A helical minibinder against a DUF2203 protein

The target is a DUF2203 domain-containing protein from Archangiaceae. Its binding site combines helical surface with a neighboring strand and loop.

Target sequence: MRYFGVDEANRVVPLLTRTFEKVRPWVSRAQELSKELEALKGQGKRDAFTETLQEQHARLLEQIRTELHPLQEMGIEVKTADGLVDFHALLGGRTVYLCWRYGETAVGHWHELDTGFAGRQRIEDPEAFTPTYLS

Starting binder, 64 residues: SKEEELARVKKEAQDLFAEFIHYSIKADQAEQDGDAKAYAKYDKLMRKYQKKYQEKLEELAALQ

Co-folded model of the target and the binder:
Amino acid sequence: MRYFGVDEANRVVPLLTRTFEKVRPWVSRAQELSKELEALKGQGKRDAFTETLQEQHARLLEQIRTELHPLQEMGIEVKTADGLVDFHALLGGRTVYLCWRYGETAVGHWHELDTGFAGRQRIEDPEAFTPTYLS
Amino acid sequence: SKEEELARVKKEAQDLFAEFIHYSIKADQAEQDGDAKAYAKYDKLMRKYQKKYQEKLEELAALQ
């Protein structure tokens, strides 16, 4: 498992920002297609147009998956498709999450493993978070 | 074989991430619509598949 320091996590923020800048419009389009498909299924429609929308929706999901996959390989946990991510970190030997949301210019918050985004706190001492690799 | 198991686990991980993406999008839409019941449902499913995906990644790492 990879544990990030605050500086290490911050060096990834430009990549995160570019990634979700690309992905977020795809998420919005997939939401629109989902609503259209639900309406068509409610009408009992199973024609070629409905199938085309299903294919477009599936391709968007695949594009999103493919674009986000490298973050997962770096050990970054994508918590929502629209740009909430967590990094495993060590605070005094205890595993916690460093937290970043699309639009934030830096990793400035952390939270316990079980509290999520709602329980996040500001980082007071960035050097308290020690980077390491445990294989 | 190890190659066959690795390919299977990779495929399972991809499928689980696709489910996570699907429900993340539905949860976001439900939140925008103000539909608290739908949000709770899709958020729970999103978290379920996120957890399953993370567990599958650990399995994949152990094979490599």

On the target, nonpolar residues such as V27, L61, I64 and L68 lie among polar ones such as Q31, K35, R65 and Q72. The strand runs from E77 to T80 and leads into loop residues A81 and D82. The binder meets this site mainly through its first helix, with support from its second.

All structures and effects on binding described here come from computational prediction, not from experiment. Each trial makes replacements in the parent sequence, the best binder so far, and is judged against it.

Trial 1, F17V/Q54D, is predicted to be deleterious. Binder F17, on the first helix, rests against target R65, L68 and Q72, whereas Q54, on the second, only grazes the site. The variant has no reliable modelled pose. Loss of the ring is a plausible cause, although the replacements are not tested separately here.

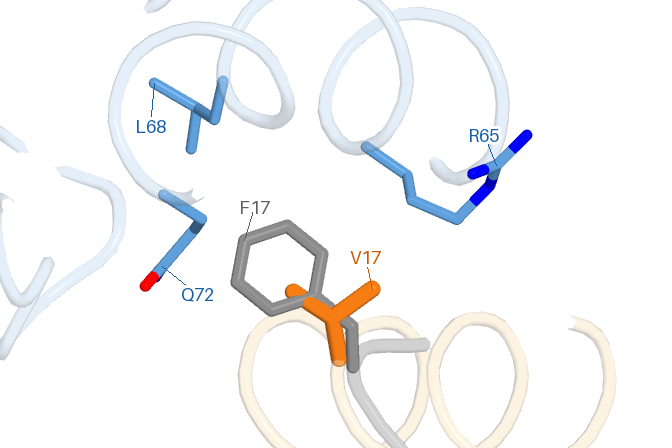
F17V overlaid on the parent pose near target R65, L68 and Q72, with the old side chain gray, the new one orange and target residues blue. Each close-up shows one of several predicted models, with close polar atoms joined by dashes; some don't hold up in repeat predictions, and the text doesn't count them.

In trial 2, D28S gives much higher predicted affinity. The aspartate holds a negative charge close to target D82, while serine hydrogen bonds to both D82 and target Q31. Exchanging repulsion for hydrogen bonds probably explains the gain. Binder D33 also acquires a salt bridge to target K35. D28S is carried forward.

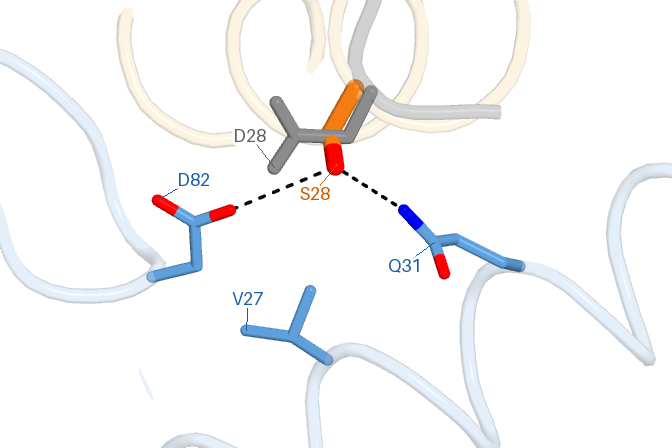
D28S beside target V27, Q31 and D82.

Trial 3 introduces I21E/Q54N, and predicted affinity is far lower. Binder I21 lies against target I64, and Q54 is peripheral. The variant cannot be placed with confidence, but the cost of burying a carboxylate against nonpolar surface is a likely contributor.

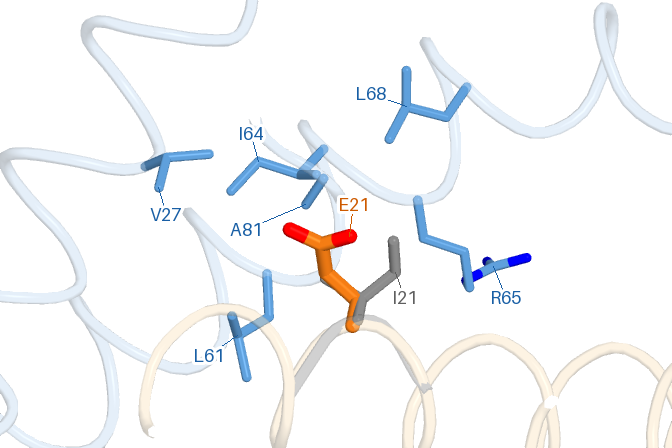
I21E overlaid on the parent pose, among target L61, I64, R65 and L68.

F17Y/S24D, in trial 4, is predicted to be strongly deleterious. In the parent sequence, F17 contacts target R65, L68, H69 and Q72, and S24 hydrogen bonds to the backbone of target A81. No dependable pose emerges. Either the added hydroxyl or a new negative charge near target D82 could be responsible.

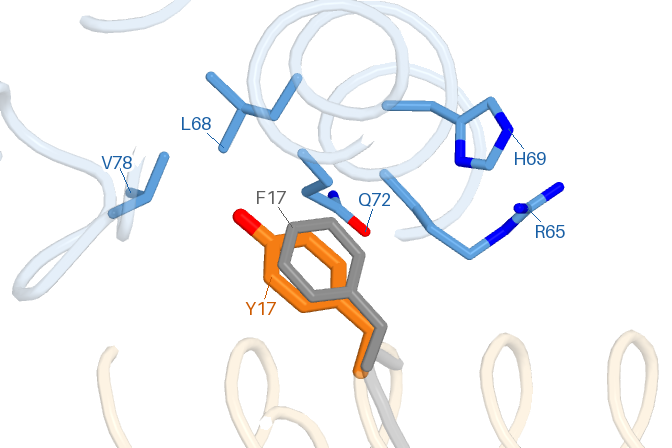
F17Y with target R65, L68, H69 and Q72.

With I25V in trial 5, predicted affinity falls steeply. Isoleucine touches target V27, A30 and Q31, and its backbone hydrogen bonds to Q31. Valine keeps only the packing against Q31. Binder F17 also loses contacts and D33 its salt bridge, suggesting that in this background one missing carbon disturbs the seating of the helix.

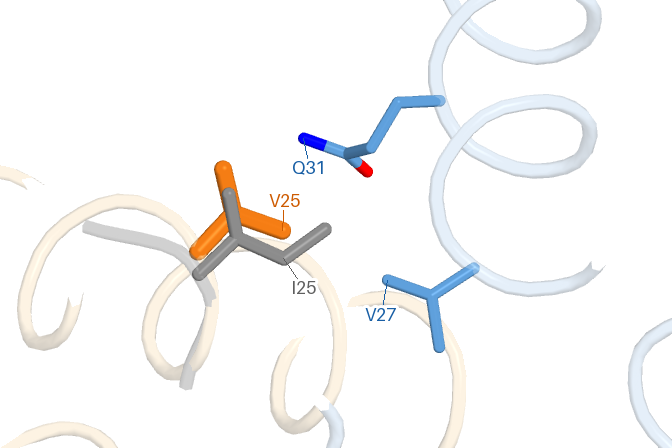
I25V near target V27 and Q31, with the parent overlaid on the new pose.

Trial 6, S28H/D33Y, yields much lower predicted affinity. It removes both the serine that bonds to target Q31 and D82 and the aspartate that pairs with target K35. Without a trustworthy pose, crowding by the larger rings cannot be distinguished from loss of these polar contacts.

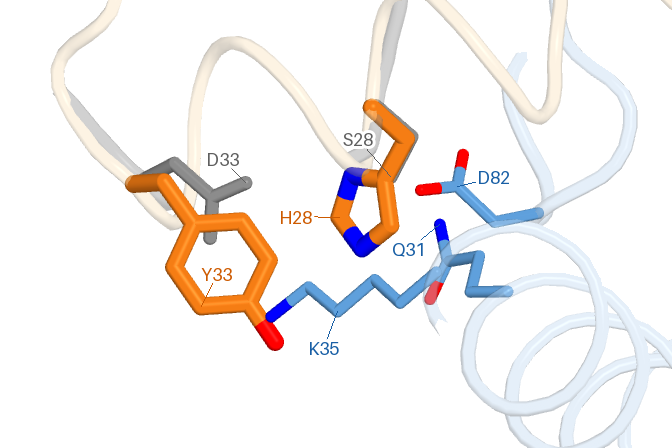
S28H/D33Y overlaid on the parent pose, beside target Q31, K35 and D82.

In trial 7, Q14L/S24M is predicted to be beneficial. Binder position 14 remains marginal, brushing target H69 instead of R65. Methionine gives up the serine's hydrogen bond to target A81 but packs against L68, T80 and A81. Added nonpolar contact may compensate, though neither replacement can be credited alone. Both enter the parent sequence.

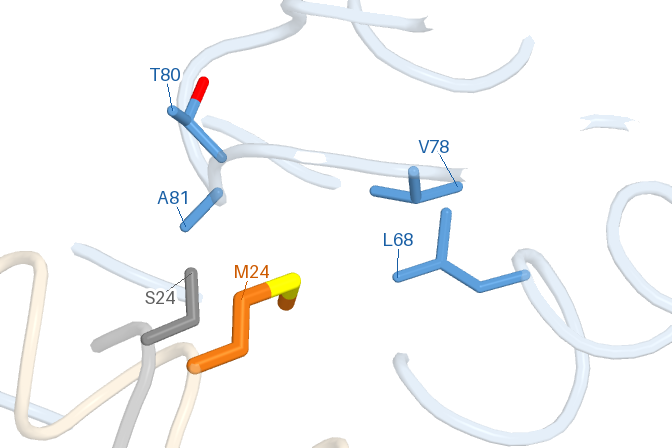
S24M among target L68, V78, T80 and A81.

Trial 8 tests I25V in this new background, and predicted affinity is lower. Valine retains contact with target V27 and the backbone hydrogen bond to Q31, but packs against L61 in place of Q31. Binder A18 loses touch with target R65. The surviving hydrogen bond may help explain why the penalty is milder than in trial 5.

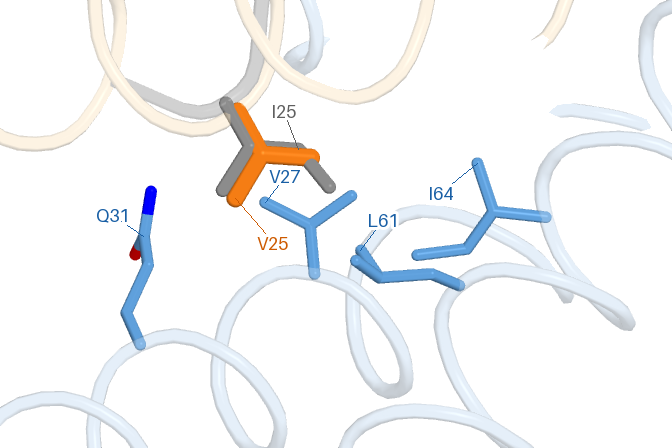
I25V with target V27, Q31, L61 and I64.

The pair F20V/I21A, in trial 9, is predicted to be highly deleterious. Binder I21 now contacts target I64, R65 and L68, while F20 only skims Q72 and V78. Shrinking both side chains probably leaves the middle of the interface underfilled, although the variant's pose is uncertain.

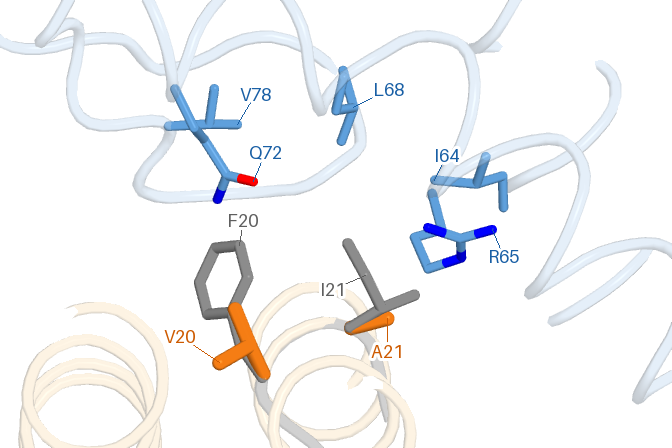
F20V/I21A with target I64, R65, L68, Q72 and V78.

Trial 10, L57K, raises predicted affinity. On the binder's second helix, leucine scarcely reaches target Q72, whereas lysine hydrogen bonds to its backbone. Binder Y53 also gains a hydrogen bond to target E73, though some contacts elsewhere are lost. A long hydrogen bond donor appears to suit this polar edge, and K57 is retained.

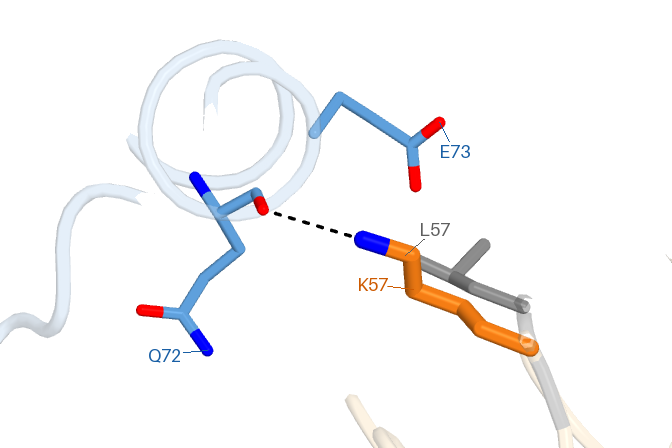
L57K beside target Q72 and E73.

For D33E/Q50S, in trial 11, predicted affinity is lower. Glutamate preserves the salt bridge to target K35. Binder Q50, however, hydrogen bonds to the backbone of target V78, and serine makes no lasting contact. Insufficient reach from the second helix to the strand is the likelier explanation.

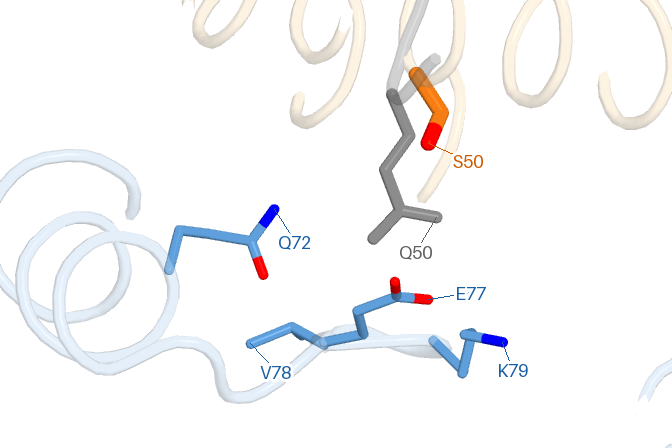
Q50S near target Q72, E77, V78 and K79.

Q29N, in trial 12, is predicted to be strongly deleterious. Glutamine lies along target Q31 and K35. The shorter asparagine loses K35 and hydrogen bonds to target S34, while binder I25 loses both its packing and its backbone bond to Q31. New nonpolar contacts elsewhere apparently fail to offset this disruption.

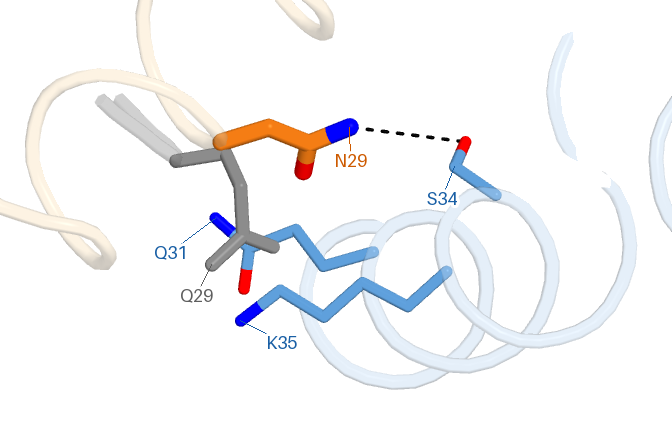
Q29N with target Q31, S34 and K35.

Trial 13 makes Q29I/K57M, which lowers predicted affinity. Isoleucine keeps contact with target Q31 but not K35, and binder I25 again loses its hold on Q31. Methionine cannot reproduce the lysine's hydrogen bond to target Q72. Either replacement, or both, may account for the decline.

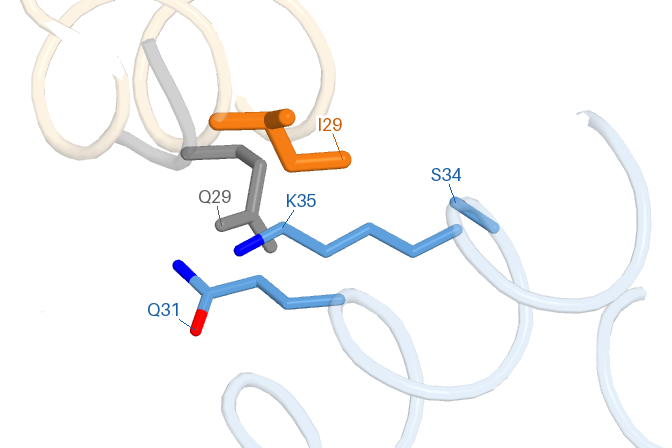
Q29I with target Q31, S34 and K35.

In trial 14, M24S/I25V gives higher predicted affinity and is carried forward. Serine restores the hydrogen bond to the backbone of target A81. Valine packs against target V27, Q31 and L61 and keeps the backbone bond to Q31, while binder S28 regains its bond to target D82. The same S24 and V25 fare poorly in trial 5, where only L14 and K57 are absent. The pair's value thus seems to depend on distant positions, in a way the contacts do not explain.

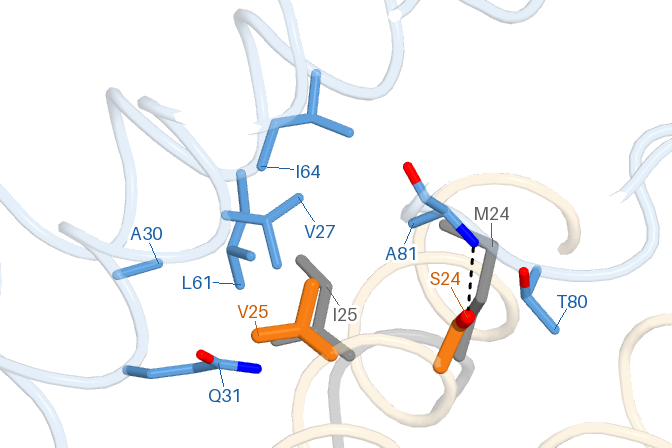
M24S/I25V among target V27, Q31, L61, T80 and A81.

Trial 15 tests F17V alone, and predicted affinity is much lower. Phenylalanine spans target R65, L68, H69 and Q72, whereas valine touches L61 and R65 in a different binding pose. This isolated replacement supports the inference that the broad aromatic ring helps position the binder.

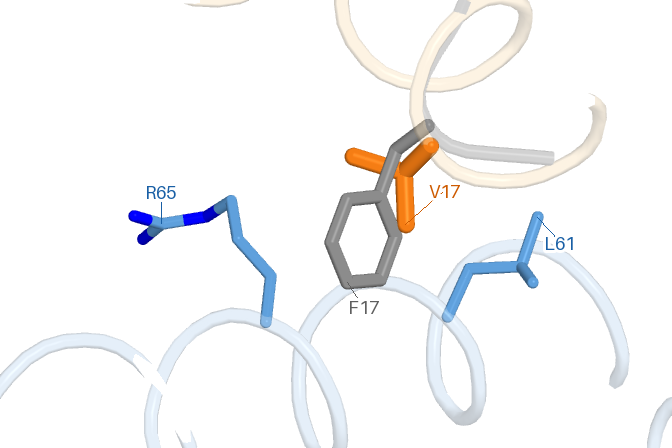
F17V near target L61 and R65, with the parent overlaid on the new pose.

I21V/V25M, in trial 16, is predicted to be severely deleterious. Binder position 21 moves from target I64 and R65 to L61 and A81, and position 25 loses L61 and the backbone bond to Q31. The pose shifts, and binder F17 parts from target L68 and H69. Bulk removed at one helical turn apparently cannot be made up at the next.

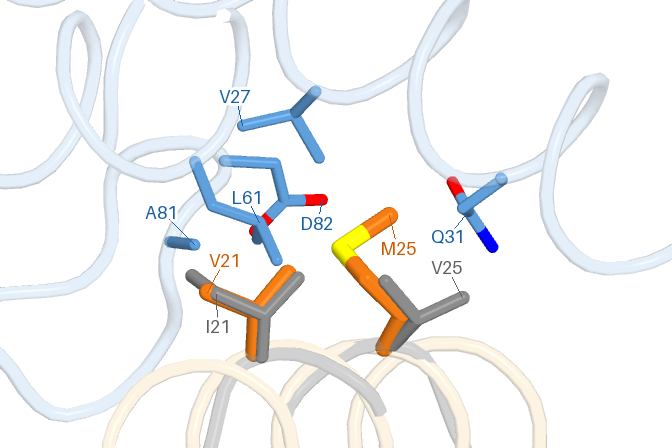
I21V/V25M near target V27, Q31, L61 and A81, with the parent overlaid on the new pose.

Trial 17, A18L/Q50R, is predicted to be beneficial. Alanine hardly meets target R65, whereas leucine lies against L61, E62 and R65. Arginine keeps the glutamine's packing against target K79 and hydrogen bonds to the backbone of K79 instead of V78. Fuller packing and the altered strand contact may both contribute, and both replacements are kept.

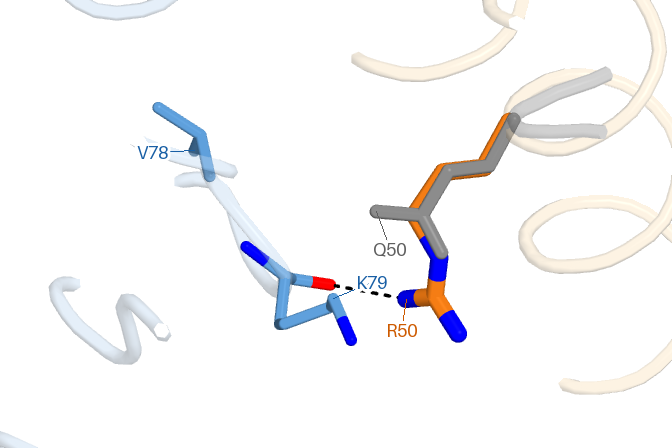
Q50R beside target V78 and K79.

This variant is the best design overall. It differs from the start by Q14L/A18L/I25V/D28S/Q50R/L57K, has far higher predicted affinity, and forms a confidently modelled interface.

Final binder: SKEEELARVKKEALDLFLEFIHYSVKASQAEQDGDAKAYAKYDKLMRKYRKKYQEKKEELAALQ

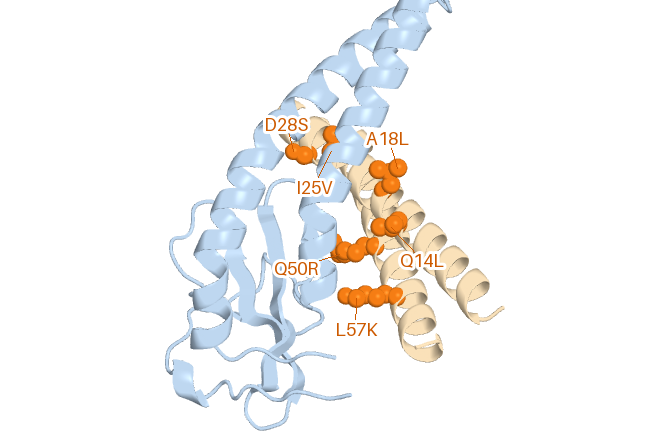
The final complex, with the target pale blue, the binder pale orange and side chains that differ from the start as orange spheres.

Against this target, the predictions favor a closely fitted nonpolar face on the binder's first helix. F17 and I21 cover the target helix around I64 to Q72, F20 meets the strand, and leucines at 14 and 18, each tested only in a pair, extend the packing. Binder position 25 suits a branched nonpolar residue, isoleucine or valine according to the background.

Around this face, they favor serine at binder positions 24 and 28 for the target loop, with methionine an alternative at 24, and glutamine at 29 and an acid at 33 beside target K35. On the second helix, long donors at 50 and 57 reach the target backbone. They disfavor negative charge near target D82, loss of the ring at binder position 17 and shortening at 29. On the evidence of paired replacements, they also disfavor a small or charged residue at 21 and a short one at 50.